# Side-chain changes in a minibinder against a CENP-V/GFA domain

An arginine projects from a strand at the heart of this site, with more arginines nearby and a cysteine-bearing loop to one side. The target is a CENP-V/GFA domain-containing protein from Pseudomonadota, possibly a single domain of it, and the binder was a 68-residue helical minibinder.

Target sequence: MEAFGNELAGGCHCGNIRYRLQTGKSPAELPLRSCRCSFCRRIGARYTADPEGALRIGIADPAAVSRYRFASGVVDFLVCRRCGGMPAALTGIDGRTFGIVNANTLQTPLEGDAPVVDFSAETPEAGRERRRRTWIGRVTLPEGMEAPG

Starting binder: GRISTAELRREFERLKREGDGSPEAYAELARRAMMNDEFFDFLIRVPYRKIRSARGALELFFAELEAQ

Backbone model:
Amino acid sequence: MEAFGNELAGGCHCGNIRYRLQTGKSPAELPLRSCRCSFCRRIGARYTADPEGALRIGIADPAAVSRYRFASGVVDFLVCRRCGGMPAALTGIDGRTFGIVNANTLQTPLEGDAPVVDFSAETPEAGRERRRRTWIGRVTLPEGMEAPG
Amino acid sequence: GRISTAELRREFERLKREGDGSPEAYAELARRAMMNDEFFDFLIRVPYRKIRSARGALELFFAELEAQ
Repeated sequence: MEAFGNELAGGCHCGNIRYRLQTGKSPAELPLRSCRCSFCRRIGARYTADPEGALRIGIADPAAVSRYRFASGVVDFLVCRRCGGMPAALTGIDGRTFGIVNANTLQTPLEGDAPVVDFSAETPEAGRERRRRTWIGRVTLPEGMEAPG
Repeated sequence: GRISTAELRREFERLKREGDGSPEAYAELARRAMMNDEFFDFLIRVPYRKIRSARGALELFFAELEAQ
């Protein structure tokens, strides 16, 4: 395992979906933002990531996980069917899995402002390149779990 | 908080010994088990489709430990 400075754990409230984020950044250094889109606004998500970090996601009961997609369908939001939490989202770019974490689901809260950003004017290509640059680029999913499209 | 593998084993064996650990009781134990590093790492390694229930996940985990 590569040595990172920090490991941040979190997940949905009931624990069915949990993750470990390995990062060289301290919690204070991690970016934090909110998305204006209608889904993210309704769930109150605040997002964080480290492009050079690694995210490992574990799921205790696969039958209790929904992969929610809307609009262009390029992002899979992992929603727990038992407690309703949405701890992480995934996207596929050129055969690689990228991820982003809902910081509200971290075991240790991130402090600070989460500026609201609006991506609605982006072309699909611009959005894809933004995610490639800013999302977590090393994501490990349970063996055999379908990768995002 | 975290839960040790020894505590997980004791709780799992208790549910089995009492003869009727409910599906909900096994589900709760499996979710607590997500706080255990060995169990978490196991869930990433085992084929996702082999896990058919919370009890099944725990059974597979302890069977693997016994094989070591």

All structures and binding outcomes here were computed, not measured. Each mutant was built on the current lead, initially the starting binder, and compared with it. Changed residues belong to the binder, and their contact partners to the target.

## R31L + L43Y

Arg31, in helix 2, lay against the target's Cys14–Asn16 loop and hydrogen-bonded to the Cys14 backbone. Leu43, in helix 3, touched Ala60. The mutant was predicted to bind much more weakly and could not be placed reliably. Leucine cannot make that side-chain hydrogen bond, and tyrosine may have been too bulky.

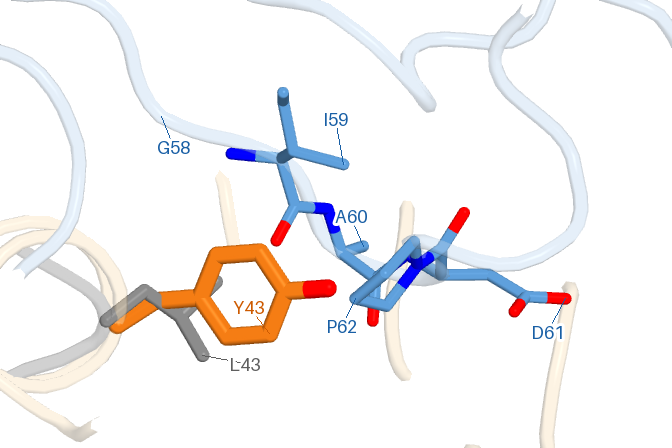
L43Y overlaid on the earlier pose near target Gly58–Pro62, with the old side chain gray, the new one orange and target residues blue. Throughout, dashed lines are the polar contacts of just the one model drawn; the text follows the consensus of the predictions, so the two can differ.

## I44T

Ile44, in helix 3, rested on Arg56 and made a backbone-to-backbone hydrogen bond with Glu143. This change alone gave much weaker predicted binding, with no dependable pose. Threonine is also branched but is smaller and more polar, suggesting that the isoleucine's hydrocarbon bulk mattered.

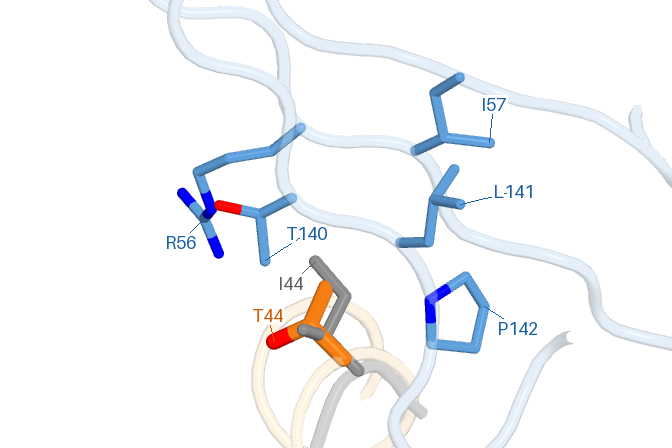
I44T beside target Arg56, Ile57 and Thr140–Pro142.

## D37E + F40W

In helix 3, Asp37 formed a salt bridge with Arg20, while Phe40 lay across Arg18–Arg20 and Arg56–Gly58. The pair was predicted to bind far more weakly, and its placement was uncertain. Both changes enlarged side chains, so crowding against the strands is plausible.

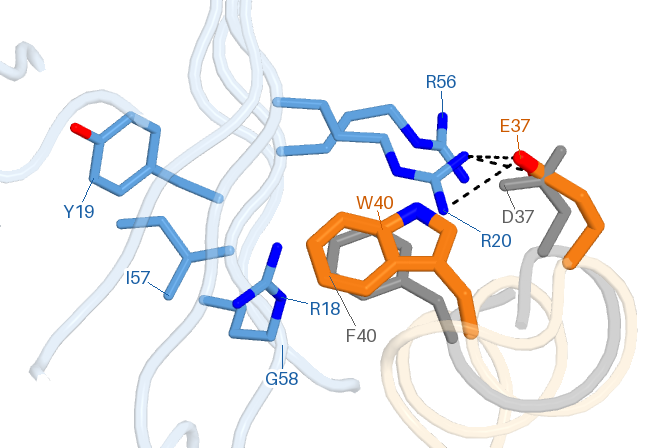
F40W and D37E with target Arg18–Arg20 and Arg56–Gly58.

## R31Q + I44D

Arg31 contacted the Cys14 loop, and Ile44 covered Arg56. Predicted binding was much weaker, without a trustworthy model of the complex. Aspartate might seem a natural partner for arginine, but like threonine it removed hydrophobic surface. The glutamine may also have contributed.

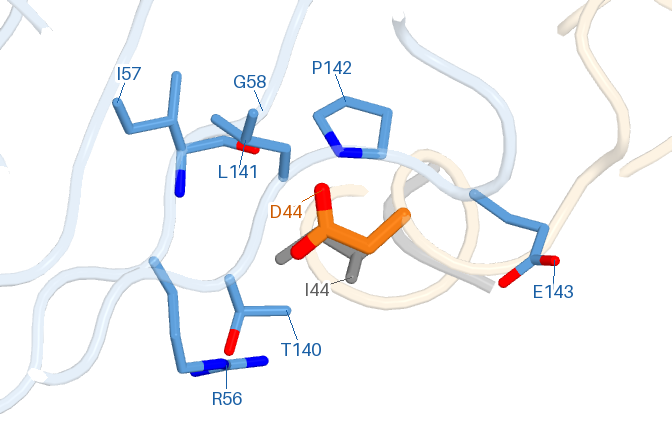
I44D overlaid on the earlier pose near target Arg56–Gly58 and Thr140–Glu143.

## A54P

Ala54, in helix 4, had no consistent contact with the target. The mutant was predicted to bind more tightly and became the current lead. Pro54 settled against Asp61, so its ring probably added useful surface at the edge of the interface.

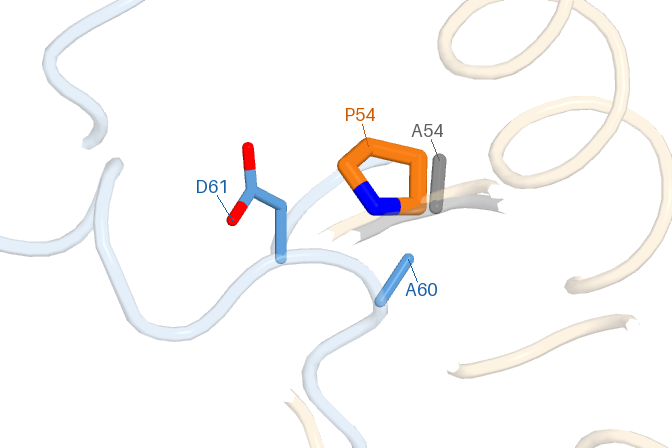
A54P next to target Ala60 and Asp61.

## A30P + Y48F

Ala30, in helix 2, grazed Ala60. Tyr48, in a loop, nestled among Ile59, Pro62, Pro142 and Met145, its backbone bonded to that of Glu143. The mutant was predicted to bind more weakly.

Phe48 kept these contacts, whereas Pro30 only brushed Cys14 and Gly15, and Arg31 lost its hydrogen bond and its contact with Asn16. Proline may have distorted the helix, although the missing tyrosine hydroxyl could also have mattered.

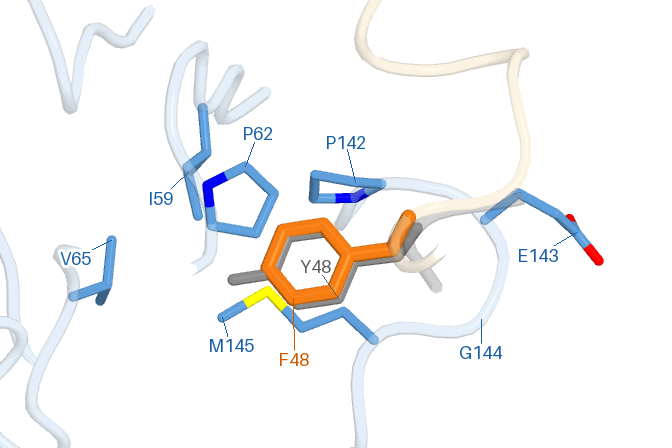
Y48F among target Ile59, Pro62, Pro142 and Met145.

## M34Y + M35E

Met34, in helix 2, touched Arg18 and Gly58–Ala60, and Met35 in the following loop also leaned on Arg18. Much weaker binding was predicted, and no reliable pose emerged. A rigid ring may have fitted poorly in place of flexible Met34, but the changes were not tested separately.

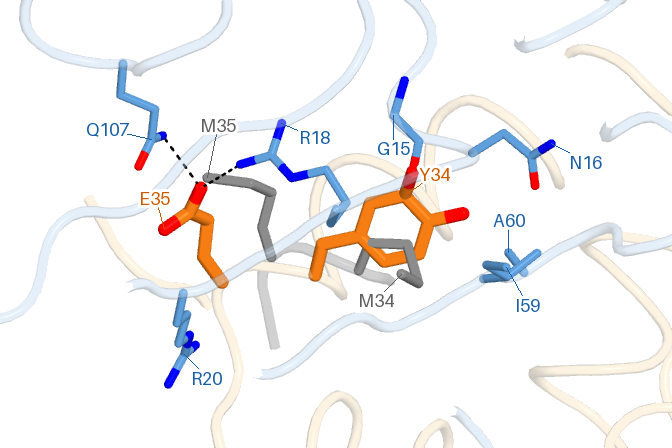
M34Y and M35E near target Arg18, Arg20, Ile59 and Ala60.

## R45L + I51Y

Arg45, in helix 3, scarcely reached Glu143, and the loop residue Ile51 sat on Pro62. This mutant was predicted to bind much more weakly. Tyr51 kept Pro62 and hydrogen-bonded to the Ile59 backbone, Leu45 remained peripheral, and Leu43 left Ala60. These contacts do not readily explain so large a drop.

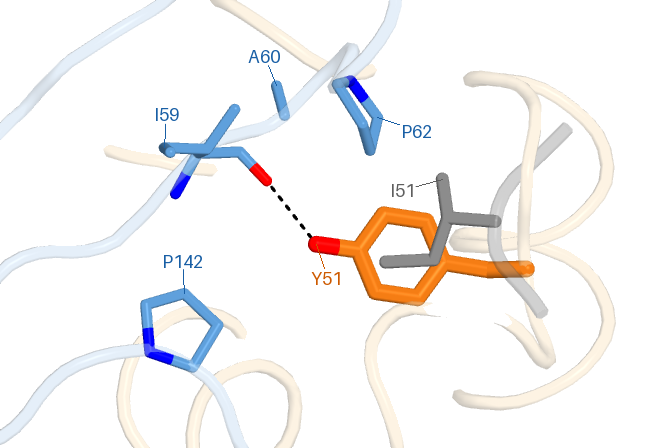
I51Y near target Ile59, Ala60, Pro62 and Pro142.

## L43E + V46L

Leu43 touched Ala60, while the loop residue Val46 made only glancing contact with Glu143. Predicted binding weakened sharply. Glu43 formed a salt bridge with Arg18, but the binder shifted and Arg31 lost its hold on Cys14 and Gly15. Leu46 stayed marginal. The new charge pair may have drawn the binder out of a better fit.

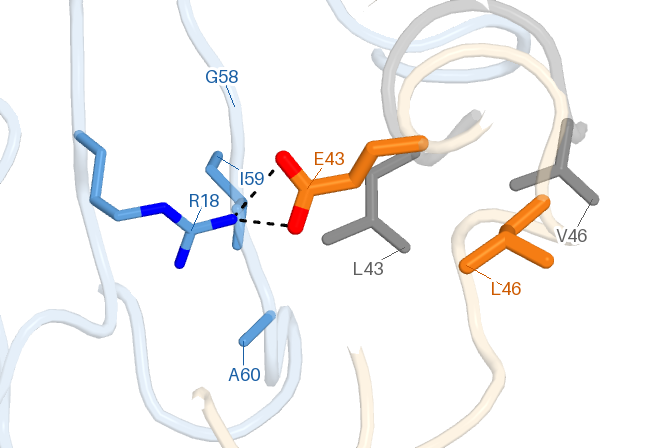
L43E and V46L with target Arg18 and Gly58–Ala60.

## R31I + L43F + R45E

Arg31 lay against the Cys14 loop and Arg82, Leu43 touched Ala60, and Arg45 skimmed Glu143. The combination was predicted to bind far more weakly.

In a shifted pose, Ile31 touched the loop without a hydrogen bond, and Phe43 spread over Gly58–Ala60. Glu45 paired with Arg20, which lost its salt bridge to the binder's Asp37. The new contacts apparently failed to compensate for the old arrangement.

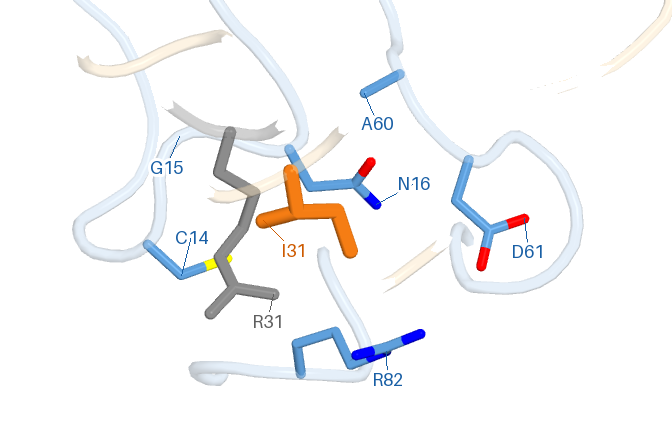
R31I near target Cys14–Asn16, Asp61 and Arg82.

## L43F + Y48E

Leu43 rested on Ala60, and Tyr48 lay between the target's Pro62 and Pro142 loops. The prediction was for much weaker binding, with the pose left in doubt. Glutamate probably suited that nonpolar patch poorly, especially beside Glu143, and Phe43 may have added to the problem.

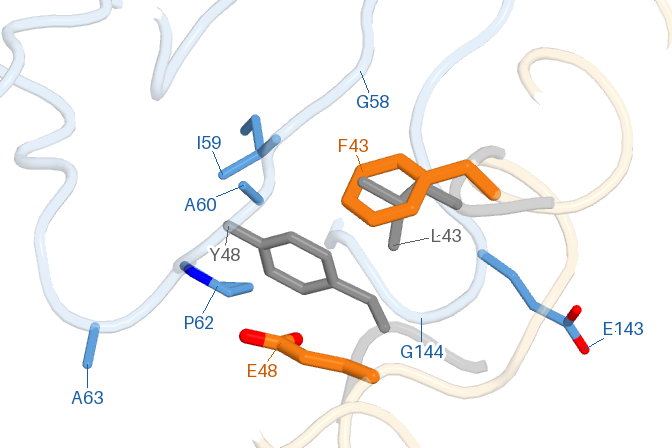
Y48E and L43F near target Ile59, Ala60, Pro62 and Glu143.

## A27V + M35D

Ala27, in helix 2, just reached Arg82, and Met35 leaned on Arg18. Predicted to bind more tightly, this mutant became the current lead, with Pro54 retained. Val27 made fuller contact with Arg82, and Asp35 formed a salt bridge with Arg18. The binder's Arg31 was also no longer close to the like-charged Arg82. Better packing, better charge matching or both could explain the gain.

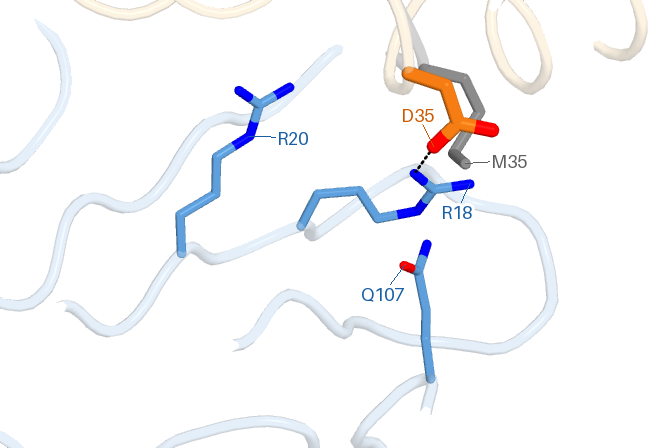
M35D with target Arg18, Arg20 and Gln107.

## D37E + I44T

Asp37 paired with Arg20, and Ile44 now touched both Arg56 and Ile57. The mutant was predicted to bind much more weakly. Glu37 kept the salt bridge but came near the negatively charged Glu7. Thr44 preserved the backbone bond to Glu143 yet lost the side-chain packing. Given the earlier result for I44T alone, that loss was the likelier cause.

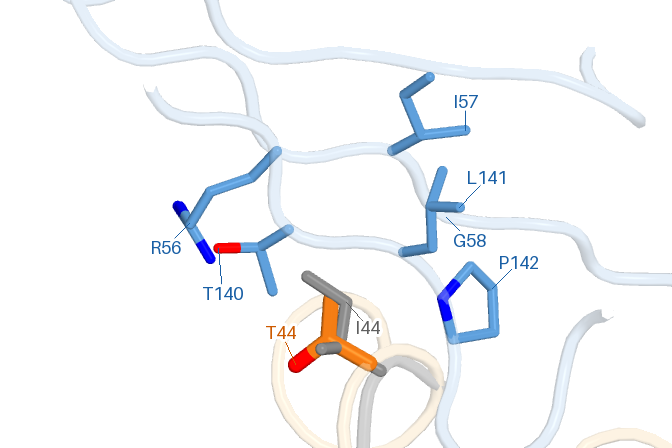
I44T near target Arg56–Gly58 and Thr140–Pro142.

## A30V + A33S

Neither helix 2 alanine had a lasting target contact in the current lead. Tighter binding was predicted, and both changes were carried forward.

The backbones of Val30 and Ser33 hydrogen-bonded to Arg18, as did the serine hydroxyl, and the binder's Phe39 closed against the same arginine. The Asp35 salt bridge disappeared, and Met34 left Arg18 and Gly58. Surrounding Arg18 in this way seemingly outweighed those losses.

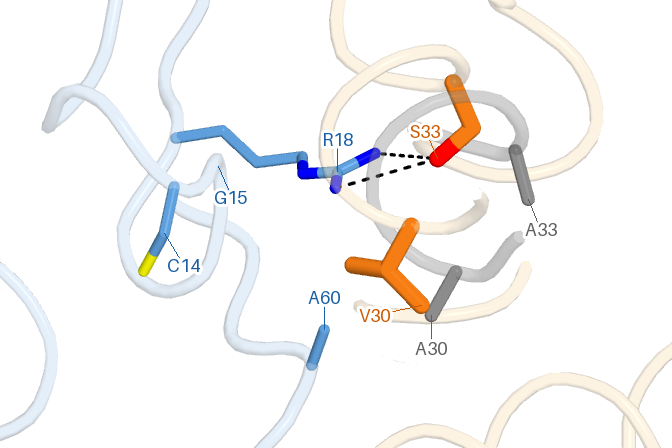
A30V and A33S near target Cys14, Gly15, Arg18 and Ala60.

## V27Y + R52K + P54V

Val27 touched Arg82, the loop residue Arg52 grazed Asp61, and Pro54 rested on Asp61. The mutant was predicted to bind more tightly and took over as the current lead.

Tyr27 lay against Cys14, Asp61 and Arg82 and hydrogen-bonded to Asp61. Val54 reached Ala60 as well as Asp61, while Lys52 remained peripheral. Broader coverage around Asp61 probably helped, though no single change can be credited.

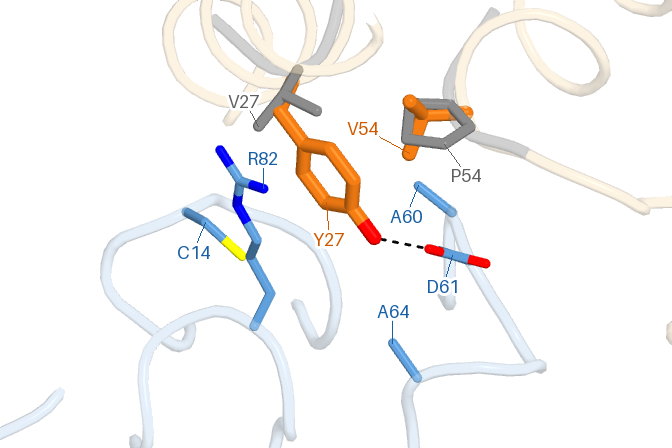
V27Y and P54V with target Cys14, Ala60, Asp61 and Arg82.

## E24F + S33N + R45A

Glu24, in helix 2, and Arg45 lightly touched Arg82 and Glu143, respectively, while Ser33 hydrogen-bonded to Arg18. Weaker binding was predicted. Asn33 kept the hydrogen bonding, Phe24 found no stable partner, and Ala45 remained marginal. The contacts offer no clear explanation, although both outer changes removed a charge that complemented the nearby target residue.

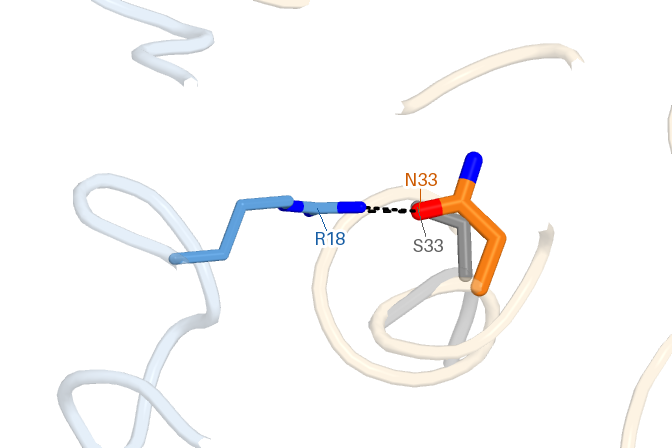
S33N beside target Arg18.

## What the predictions favor

The best design was the V27Y + R52K + P54V mutant, which differed from the start by A27Y + A30V + A33S + M35D + R52K + A54V. It was predicted to bind much more tightly than the starting binder, with a confidently modelled interface.

Final binder: GRISTAELRREFERLKREGDGSPEAYYELVRRSMDNDEFFDFLIRVPYRKIKSVRGALELFFAELEAQ

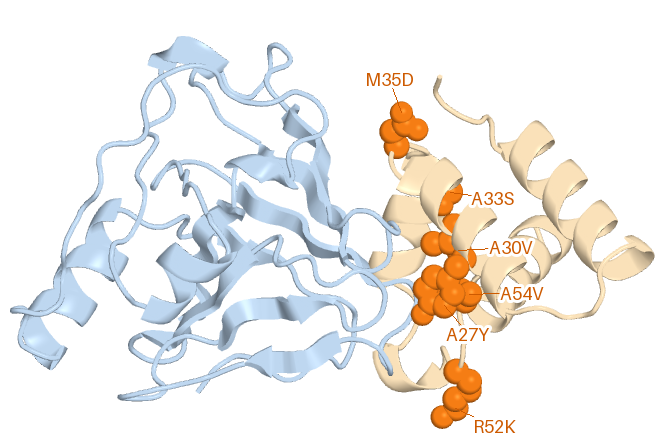
The final complex, with the target pale blue, the binder pale orange and side chains that differ from the start as orange spheres.

The predictions favor a nonpolar core on the binder: Phe40 across the target's strands, Leu43 over Gly58–Ala60, Ile44 against Arg56, and an aromatic ring at 48 between Pro62 and Pro142. Beside it, the binder's Asp37 and Asp41 supply negative charge for Arg20 and Arg56.

The target's Arg18 appears best served by the binder's backbone at 30 and 33, a small hydrogen-bonding side chain at 33, and packing from Phe39. The favored designs kept Arg31 and Met34 near the Cys14 loop and gained contacts around Asp61, with tyrosine at 27 and a compact nonpolar residue at 54.

The clearest thing to avoid is a smaller, polar side chain at 44. Evidence from combined changes also argues against acids at 43 or 48, larger rings at 34, 40, 43 or 51, proline at 30, and replacing Arg31.